# Side-chain swaps in a nanobody against a bacterial cupin

The target was a cupin domain-containing protein from bacteria.

Target sequence: MADETIFDIAELAATLPATSETMLRDLRLVDREAASCRIFRTYRPVPLHFHVSCDEYLYVLQGRAMFQIGDAEPREVGPGMLIYFPKRTVHGMPALLEEPFVVLAIDTPRRPIDDVTFVDPADGDAKTFIATNALERIYG

Starting nanobody, numbered sequentially rather than by an antibody scheme: EVQLVESGGGLVQAGGSLRLFCAASGFTVSSYNMAWLRQAPGKRREWVALILSNGRTFYADSVKDRFTISRDNAKNTVSLQMNSLKPEDTAIYFCARYSAGSGTLWGQGTQVTVSS

Computed backbone of the complex, before any changes:
């Protein structure tokens, strides 16, 4: 399968469903050793957690949410804002203010599908955290 | 059935005070992140105050030092004490519950009108 190099982000984001059993759903646009590039939608508040494998760059495309780094005061984030944090940074989204909340995400290096650790293990695990949807073909 | 019902809204003069209440049924308020948000006519809904399940509180800059969010676990309510009210605080105020397992629950809202 040939690697795709140009993506219509708005078109691809629209393929994510309106509801989910998981906190997040994503599409992996690029998934290589050096980085994963994803579009994700948040369906629920996300408790404090971290990733051990990757730094994360989050560019908000749509919606508004409260975003928290560690025990700092949560901050409202919305379209055009970039959020960066290195691996093992505790973060979360305690509140969704305007939905759909849709983000372009880049993980460096790539994020394994199951790379999530909740600060309180009772809050979730990889199965409740995120599901990856199949990337739809452009020609239909 | 889970439900949120807001009350305590009304008409108040600028500089006055008002206390809003959010009564919860079907769940325990202390187990969730809870918030007050507001929406003025023609404006986007904006967050006002947030109380996390661990009890920490946060406020939008526009209301800091004037508004206080709190909860009463015995009555299973969340409240918003609003002091030094301004005409700009006129809005419908909504209570929200945020749950990782079941998504966001909204109340129907209560009107606050601050006259100059």
């Amino acid at each position: 399968m040939a690697d795709e190099t140009i993506f219509d982000i708005a078109e691809l984001a629209a393929t994510l469903p309106a509801t989910s059993e998981t906190m997040l759903r994503d599409l992996r646009l690029v998934d290589r050793e050096a980085a994963s590039c994803r579009i994700f939608r948040t369906y629920r508040p996300v408790p404090l957690h971290f990733h051990v494998s990757c730094d994360e760059y989050l560019y908000v495309l749509q919606g508004r949410a409260m975003f928290q780094i560690g025990d700092a005061e949560p901050r409202e984030v919305g379209p055009g804002m970039l959020i960066y944090f290195p691996k093992r940074t505790v973060h979360g989204m305690p509140a969704l203010l305007e939905e759909p909340f849709v983000v372009l995400a880049i993980d460096t290096p790539r994020r394994p599908i199951d790379d999530v650790t909740f600060v309180d293990p009772a809050d979730g695990d990889a199965k409740t955290f995120i599901a990856t949807n199949a990337l739809e073909r452009i020609y239909g | 059935e889970v439900q949120l019902v807001e009350s305590g809204g009304g008409l108040v003069q600028a500089g006055g005070s008002l206390r809003l209440f959010c009564a919860a049924s079907g769940f325990t308020v202390s187990s969730y992140n809870m918030a007050w948000l507001r929406q003025a006519p023609g404006k986007r809904r904006e967050w006002v105050a947030l109380i996390l399940s661990n009890g920490r509180t946060f406020y939008a800059d526009s209301v800091k030092d004037r508004f206080t969010i709190s909860r009463d676990n015995a009555k299973n309510t969340v409240s918003l004490q609003m002091n030094s009210l301004k005409p700009e605080d006129t809005a419908i105020y909504f209570c929200a519950r945020y749950s990782a397992g079941s998504g966001t629950l909204w109340g129907q809202g209560t009107q606050v009108t601050v006259s100059s």

However plausible they seem, all structures and binding effects here were computed, not measured.

## 1. Alanine in place of Ser99

Alanine in place of Ser99, in CDR3 of the starting design, shifted predicted binding very unfavorably. The serine had only grazed the target's Arg44 and Pro45, yet without its hydroxyl the binder could not be placed reliably. Such light contact did not explain the loss, so the hydroxyl may have helped shape CDR3 itself. The starting design remained the baseline.

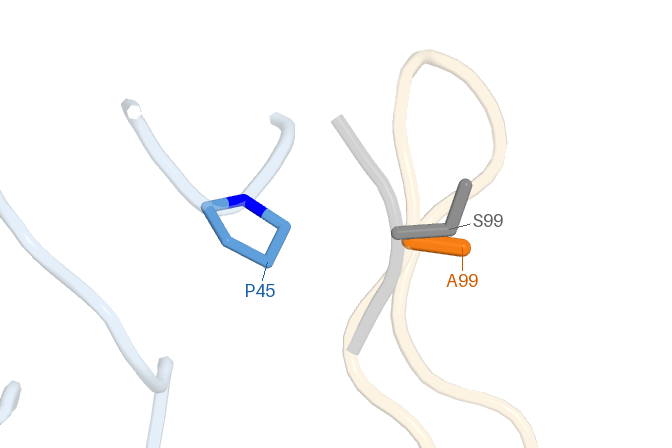
Alanine in place of Ser99, laid onto the earlier pose near target Pro45, with the old side chain gray, the new one orange and target residues blue. The close-ups each come from a single predicted structure, whose polar contacts are dashed; the text counts only contacts that most of the models share.

## 2. Tryptophan in place of Gly101

Relative to the baseline, tryptophan in place of Gly101 in CDR3 raised predicted affinity. Glycine had offered a backbone hydrogen bond to the target's Arg44. Tryptophan kept that bond and also rested against the target's Asp123, in a helix, and Thr128. A large ring probably covered surface that glycine, with no side chain, had left open. This variant became the baseline.

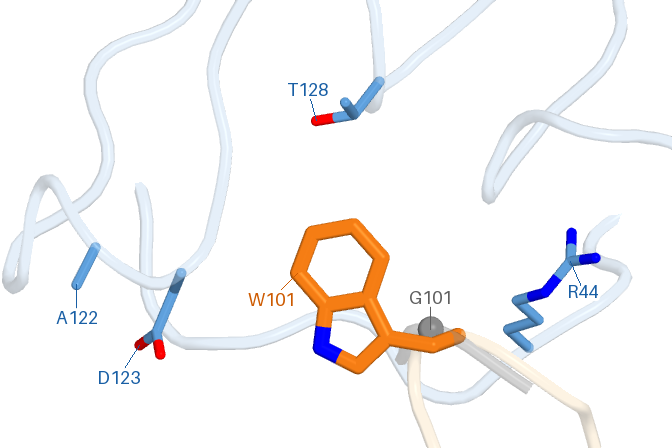
Tryptophan in place of Gly101, with target Arg44, Ala122, Asp123 and Thr128.

## 3. Aspartate in place of Thr104

Carrying aspartate in place of Thr104 in CDR3, the modelled complex appeared much less stable than the baseline. The threonine had lain at the fringe of the interface, just reaching the target's Glu99, and the variant had no dependable docking position. Repulsion between neighboring negative charges was one possible cause. The swap was dropped.

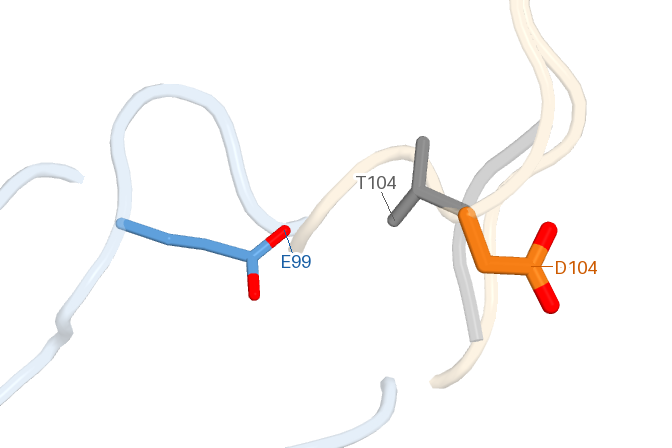
Aspartate in place of Thr104, laid onto the earlier pose near target Glu99.

## 4. Threonine in place of Ser99

With threonine in place of Ser99, the nanobody ended up a far weaker predicted binder. Serine's faint contacts with the target's Arg44 and Pro45 gave way to an uncertain binding arrangement. Threonine retains a hydroxyl but adds a methyl branch, so a hydroxyl alone was apparently insufficient, and the position may also have been short of room. Serine stayed.

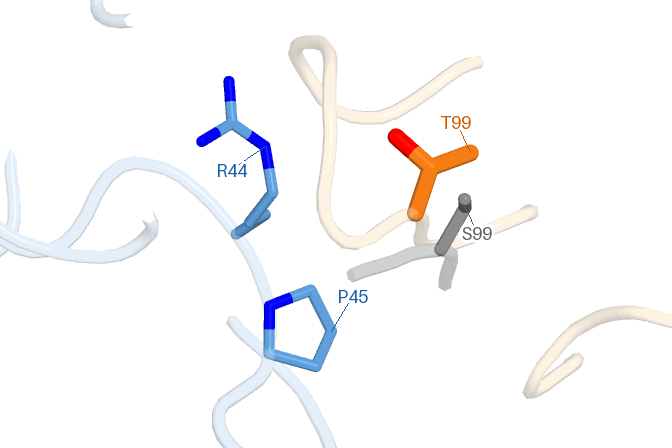
Threonine in place of Ser99, with target Arg44 and Pro45.

## 5. Lysine in place of Arg56

Placed in CDR2 of the baseline, lysine in place of Arg56 shifted predicted binding unfavorably. Arginine had hydrogen-bonded to the backbone of Asp71 in a target loop, whereas lysine scarcely reached that residue. Both side chains are positive, so the difference probably lay in the longer reach and broader hydrogen-bonding group of arginine, which was retained.

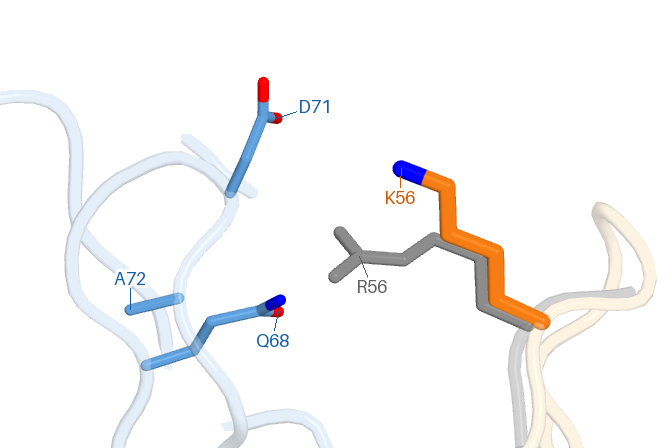
Lysine in place of Arg56, with target Gln68, Asp71 and Ala72.

## 6. Proline in place of Ala100

Against the baseline, proline in place of Ala100 in CDR3 increased computed affinity. Alanine had leaned on the target's Pro47 and made a backbone hydrogen bond to the target's Arg44. Proline kept the Pro47 contact but lost the bond, and the binder's Trp101 no longer lay against the target's Thr128.

The contacts therefore did not account for the gain. Proline restricts backbone rotation and may have held CDR3 in a shape suited to the target. It joined Trp101 in the baseline.

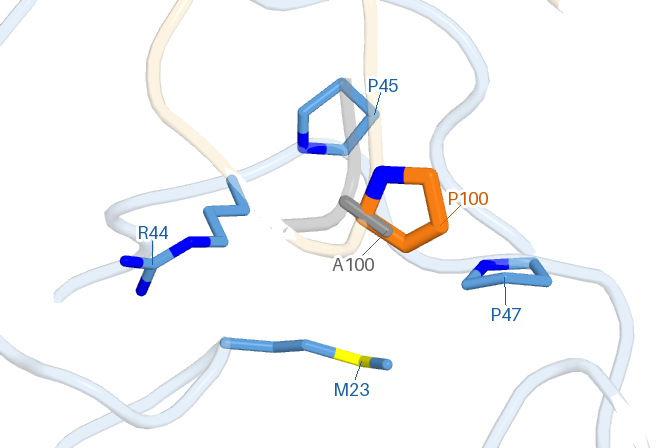
Proline in place of Ala100, with target Met23, Arg44, Pro45 and Pro47.

## 7. Tyrosine in place of Phe58

With tyrosine in place of Phe58 in CDR2, the modelled complex appeared about as stable as the baseline. Both rings sat against the target's Glu73 and Pro74, and tyrosine added a hydrogen bond to the target's Gln68. Polar groups must give up water to pair with each other, which may explain why the new bond brought no clear benefit. Phenylalanine was kept.

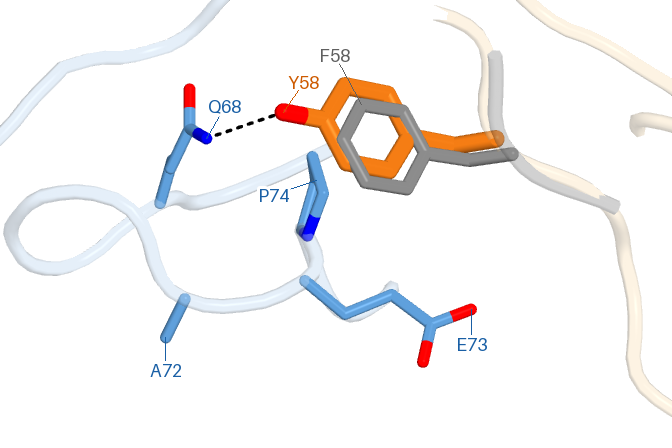
Tyrosine in place of Phe58, with target Gln68, Ala72, Glu73 and Pro74.

## 8. Phenylalanine in place of Trp101

Given phenylalanine in place of Trp101, the nanobody was predicted to bind much like the baseline. Either residue made the backbone hydrogen bond to the target's Arg44, by then the only notable contact at this position. Elsewhere, the binder's own Arg44, in the framework, lost its salt bridge to the target's Glu98 at no evident net cost. The smaller aromatic ring seemed to serve about equally well, and tryptophan stayed.

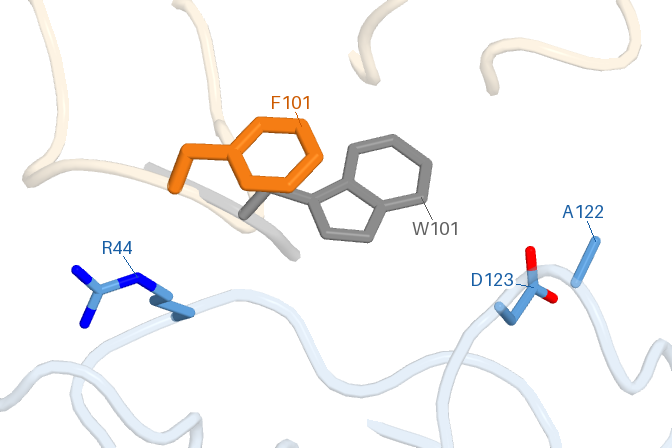
Phenylalanine in place of Trp101, with target Arg44, Ala122 and Asp123.

## 9. Serine in place of Tyr98

Introduced into CDR3 of the baseline, serine in place of Tyr98 turned predicted binding sharply for the worse. Tyrosine had nestled against the target's Pro45, Ala95 and Leu96 and hydrogen-bonded to the Leu96 backbone. With serine, no trustworthy arrangement of the complex emerged. Its short side chain presumably could neither cover this nonpolar patch nor carry a hydroxyl as far. The baseline was unchanged.

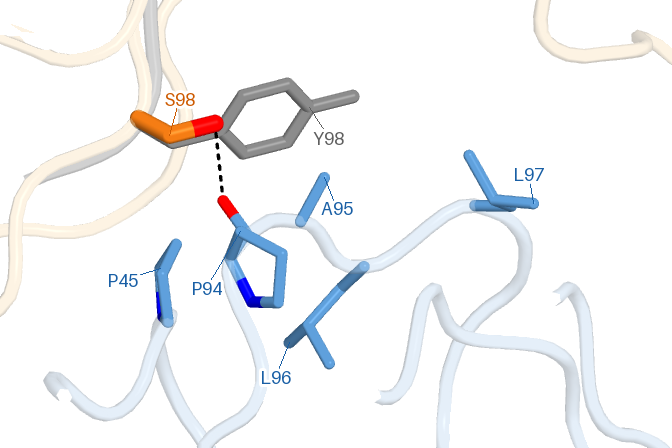
Serine in place of Tyr98, with target Pro45, Pro94, Ala95, Leu96 and Leu97.

## 10. Leucine in place of Tyr98

Compared with the baseline, leucine in place of Tyr98 greatly lowered predicted affinity. Leucine still met the target's Pro45, but the contacts with Ala95 and Leu96 disappeared, including the hydrogen bond. The binder's Asn33 also lost its bond to the backbone of the target's Pro94.

Contacts gained between binder Pro100 and target Met23, and between binder Trp101 and target Asp123, did not compensate. Together with the serine variant, this suggested that the site needed tyrosine's combination of ring, reach and hydroxyl. Tyrosine was retained.

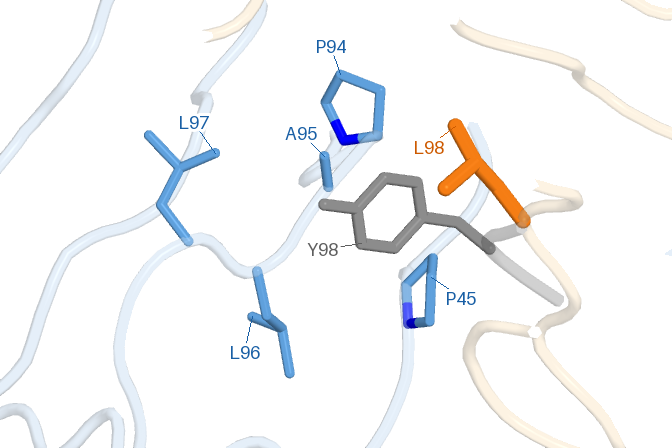
Leucine in place of Tyr98, with target Pro45, Pro94, Ala95, Leu96 and Leu97.

## 11. Phenylalanine in place of Ser99

Bearing phenylalanine in place of Ser99, the computed complex looked far less stable than the baseline. Where serine had brushed the target's Arg44 and Pro45, the ring established no reliable contacts, because the binder's placement became uncertain. Crowding was plausible, but the small alanine had also fared badly, so bulk could not be the whole explanation for this position. The swap was set aside.

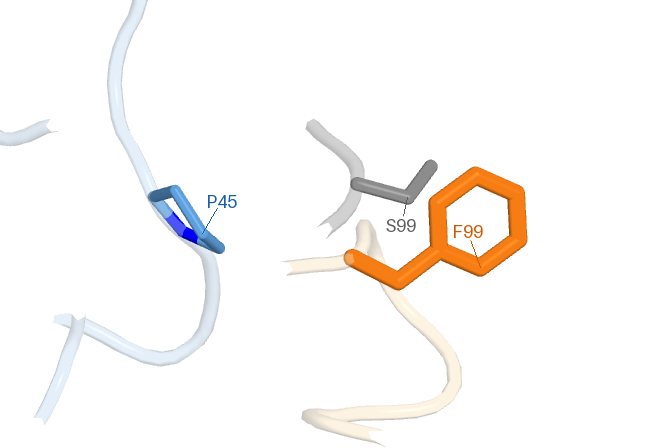
Phenylalanine in place of Ser99, laid onto the earlier pose near target Pro45.

## 12. Tyrosine in place of Ser102

With tyrosine in place of Ser102 in CDR3, the nanobody came out a stronger predicted binder. Both residues made only glancing contact with the target's Arg44, so the contacts left the gain unexplained. The ring may have steadied the binder's loop. Tyr102 was carried forward with Pro100 and Trp101 as the new baseline.

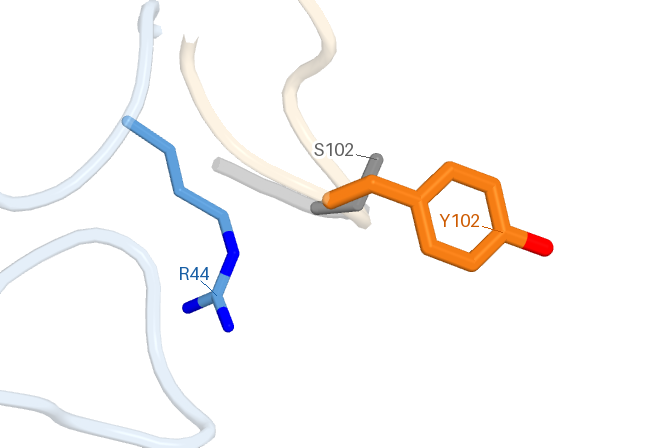
Tyrosine in place of Ser102, with target Arg44.

## 13. Leucine in place of Phe58

In the baseline's CDR2, leucine in place of Phe58 moved predicted binding in a strongly unfavorable direction. Leucine still lay against the target's Glu73 and Pro74, but the binder's framework Lys64 lost its salt bridge to Glu73. Since tyrosine had been tolerated here, a flat aromatic face probably fitted this target loop better than a branched chain, and may have helped keep Glu73 near the lysine. Phenylalanine remained.

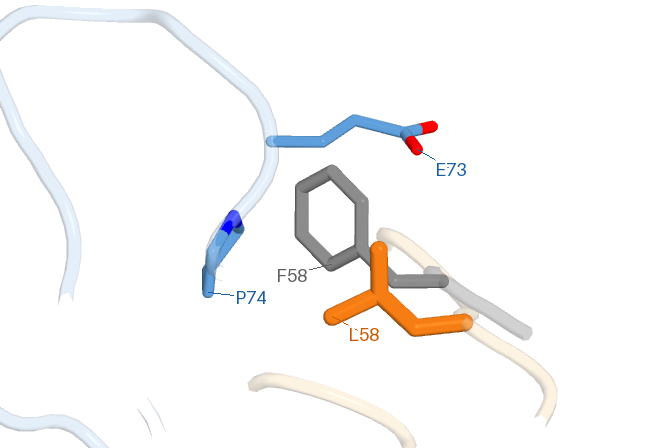
Leucine in place of Phe58, with target Glu73 and Pro74.

## 14. Glutamate in place of Ser99

Set against the baseline, glutamate in place of Ser99 steeply reduced expected affinity. Serine had been marginally in touch with the target's Arg44 and Pro45. Although glutamate can pair with arginine, this variant settled into no convincing binding position. Smaller, branched, aromatic and charged replacements had all fared alike, suggesting that CDR3 relied on serine's small size and hydroxyl together. Serine was kept.

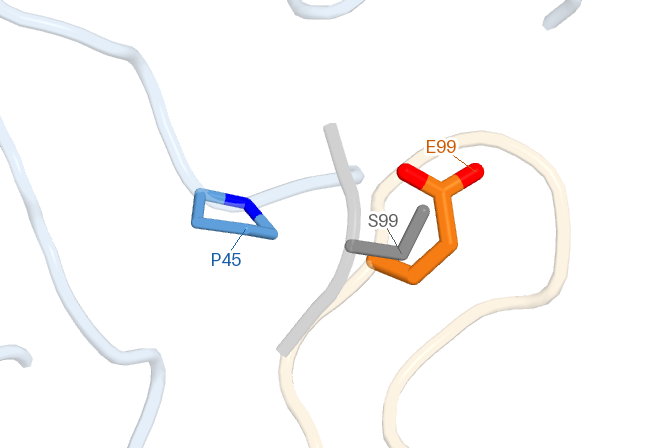
Glutamate in place of Ser99, laid onto the earlier pose near target Pro45.

## 15. Threonine in place of Pro100

Carrying threonine in place of Pro100, the modelled complex appeared much less stable than the baseline. Threonine preserved the contact with the target's Pro47 and restored the backbone hydrogen bond to the target's Arg44, while the binder's framework Trp47 lost its bond to the target's Glu76. Alanine and threonine had each made the Arg44 bond and each trailed proline, which suggested that loop rigidity mattered more. Proline stayed.

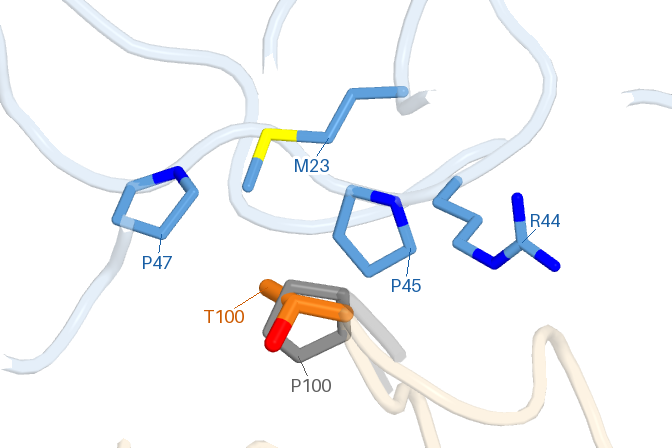
Threonine in place of Pro100, with target Met23, Arg44, Pro45 and Pro47.

## The best design and what the target favored

The best design was variant 12, with proline in place of Ala100, tryptophan in place of Gly101 and tyrosine in place of Ser102. It was predicted to bind far better than the starting nanobody, and its interface was modelled with confidence.

Final sequence: EVQLVESGGGLVQAGGSLRLFCAASGFTVSSYNMAWLRQAPGKRREWVALILSNGRTFYADSVKDRFTISRDNAKNTVSLQMNSLKPEDTAIYFCARYSPWYGTLWGQGTQVTVSS

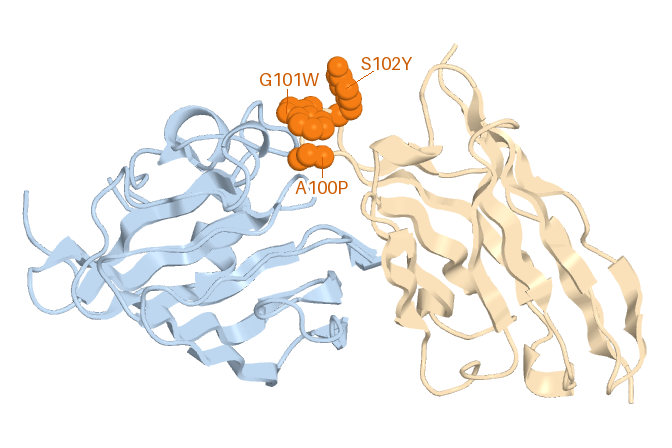
The whole final complex, with the target pale blue, the binder pale orange and the side chains that differ from the start as orange spheres.

In CDR3, the predictions favored tyrosine at 98 to cover the target's Pro45, Ala95 and Leu96, serine at 99, and proline at 100 against the target's Pro47. They favored aromatic residues at 101, whose backbone bonded to the target's Arg44, and at 102, where the reason was unclear. In CDR2, they favored arginine at 56 to reach the target's Asp71 backbone, and an aromatic ring at 58 over the target's Glu73 and Pro74.

Binder residues that were never swapped also carried the interface. Asn33 bonded to the target's Pro94 backbone, and Lys64 paired with the target's Glu73. Trp47 rested on the target's Met66 and Leu97 and bonded to its Glu76, while the binder's Arg44 and Arg45 met the target's Arg64.

The predictions argued against replacing Ser99, removing the rings at 58 or 98, trading Arg56 for lysine, giving up Pro100, or putting aspartate at 104 near the target's Glu99. Overall, they favored preserving the aromatic contacts and, by inference, the shape of CDR3 over simply adding hydrogen bonds.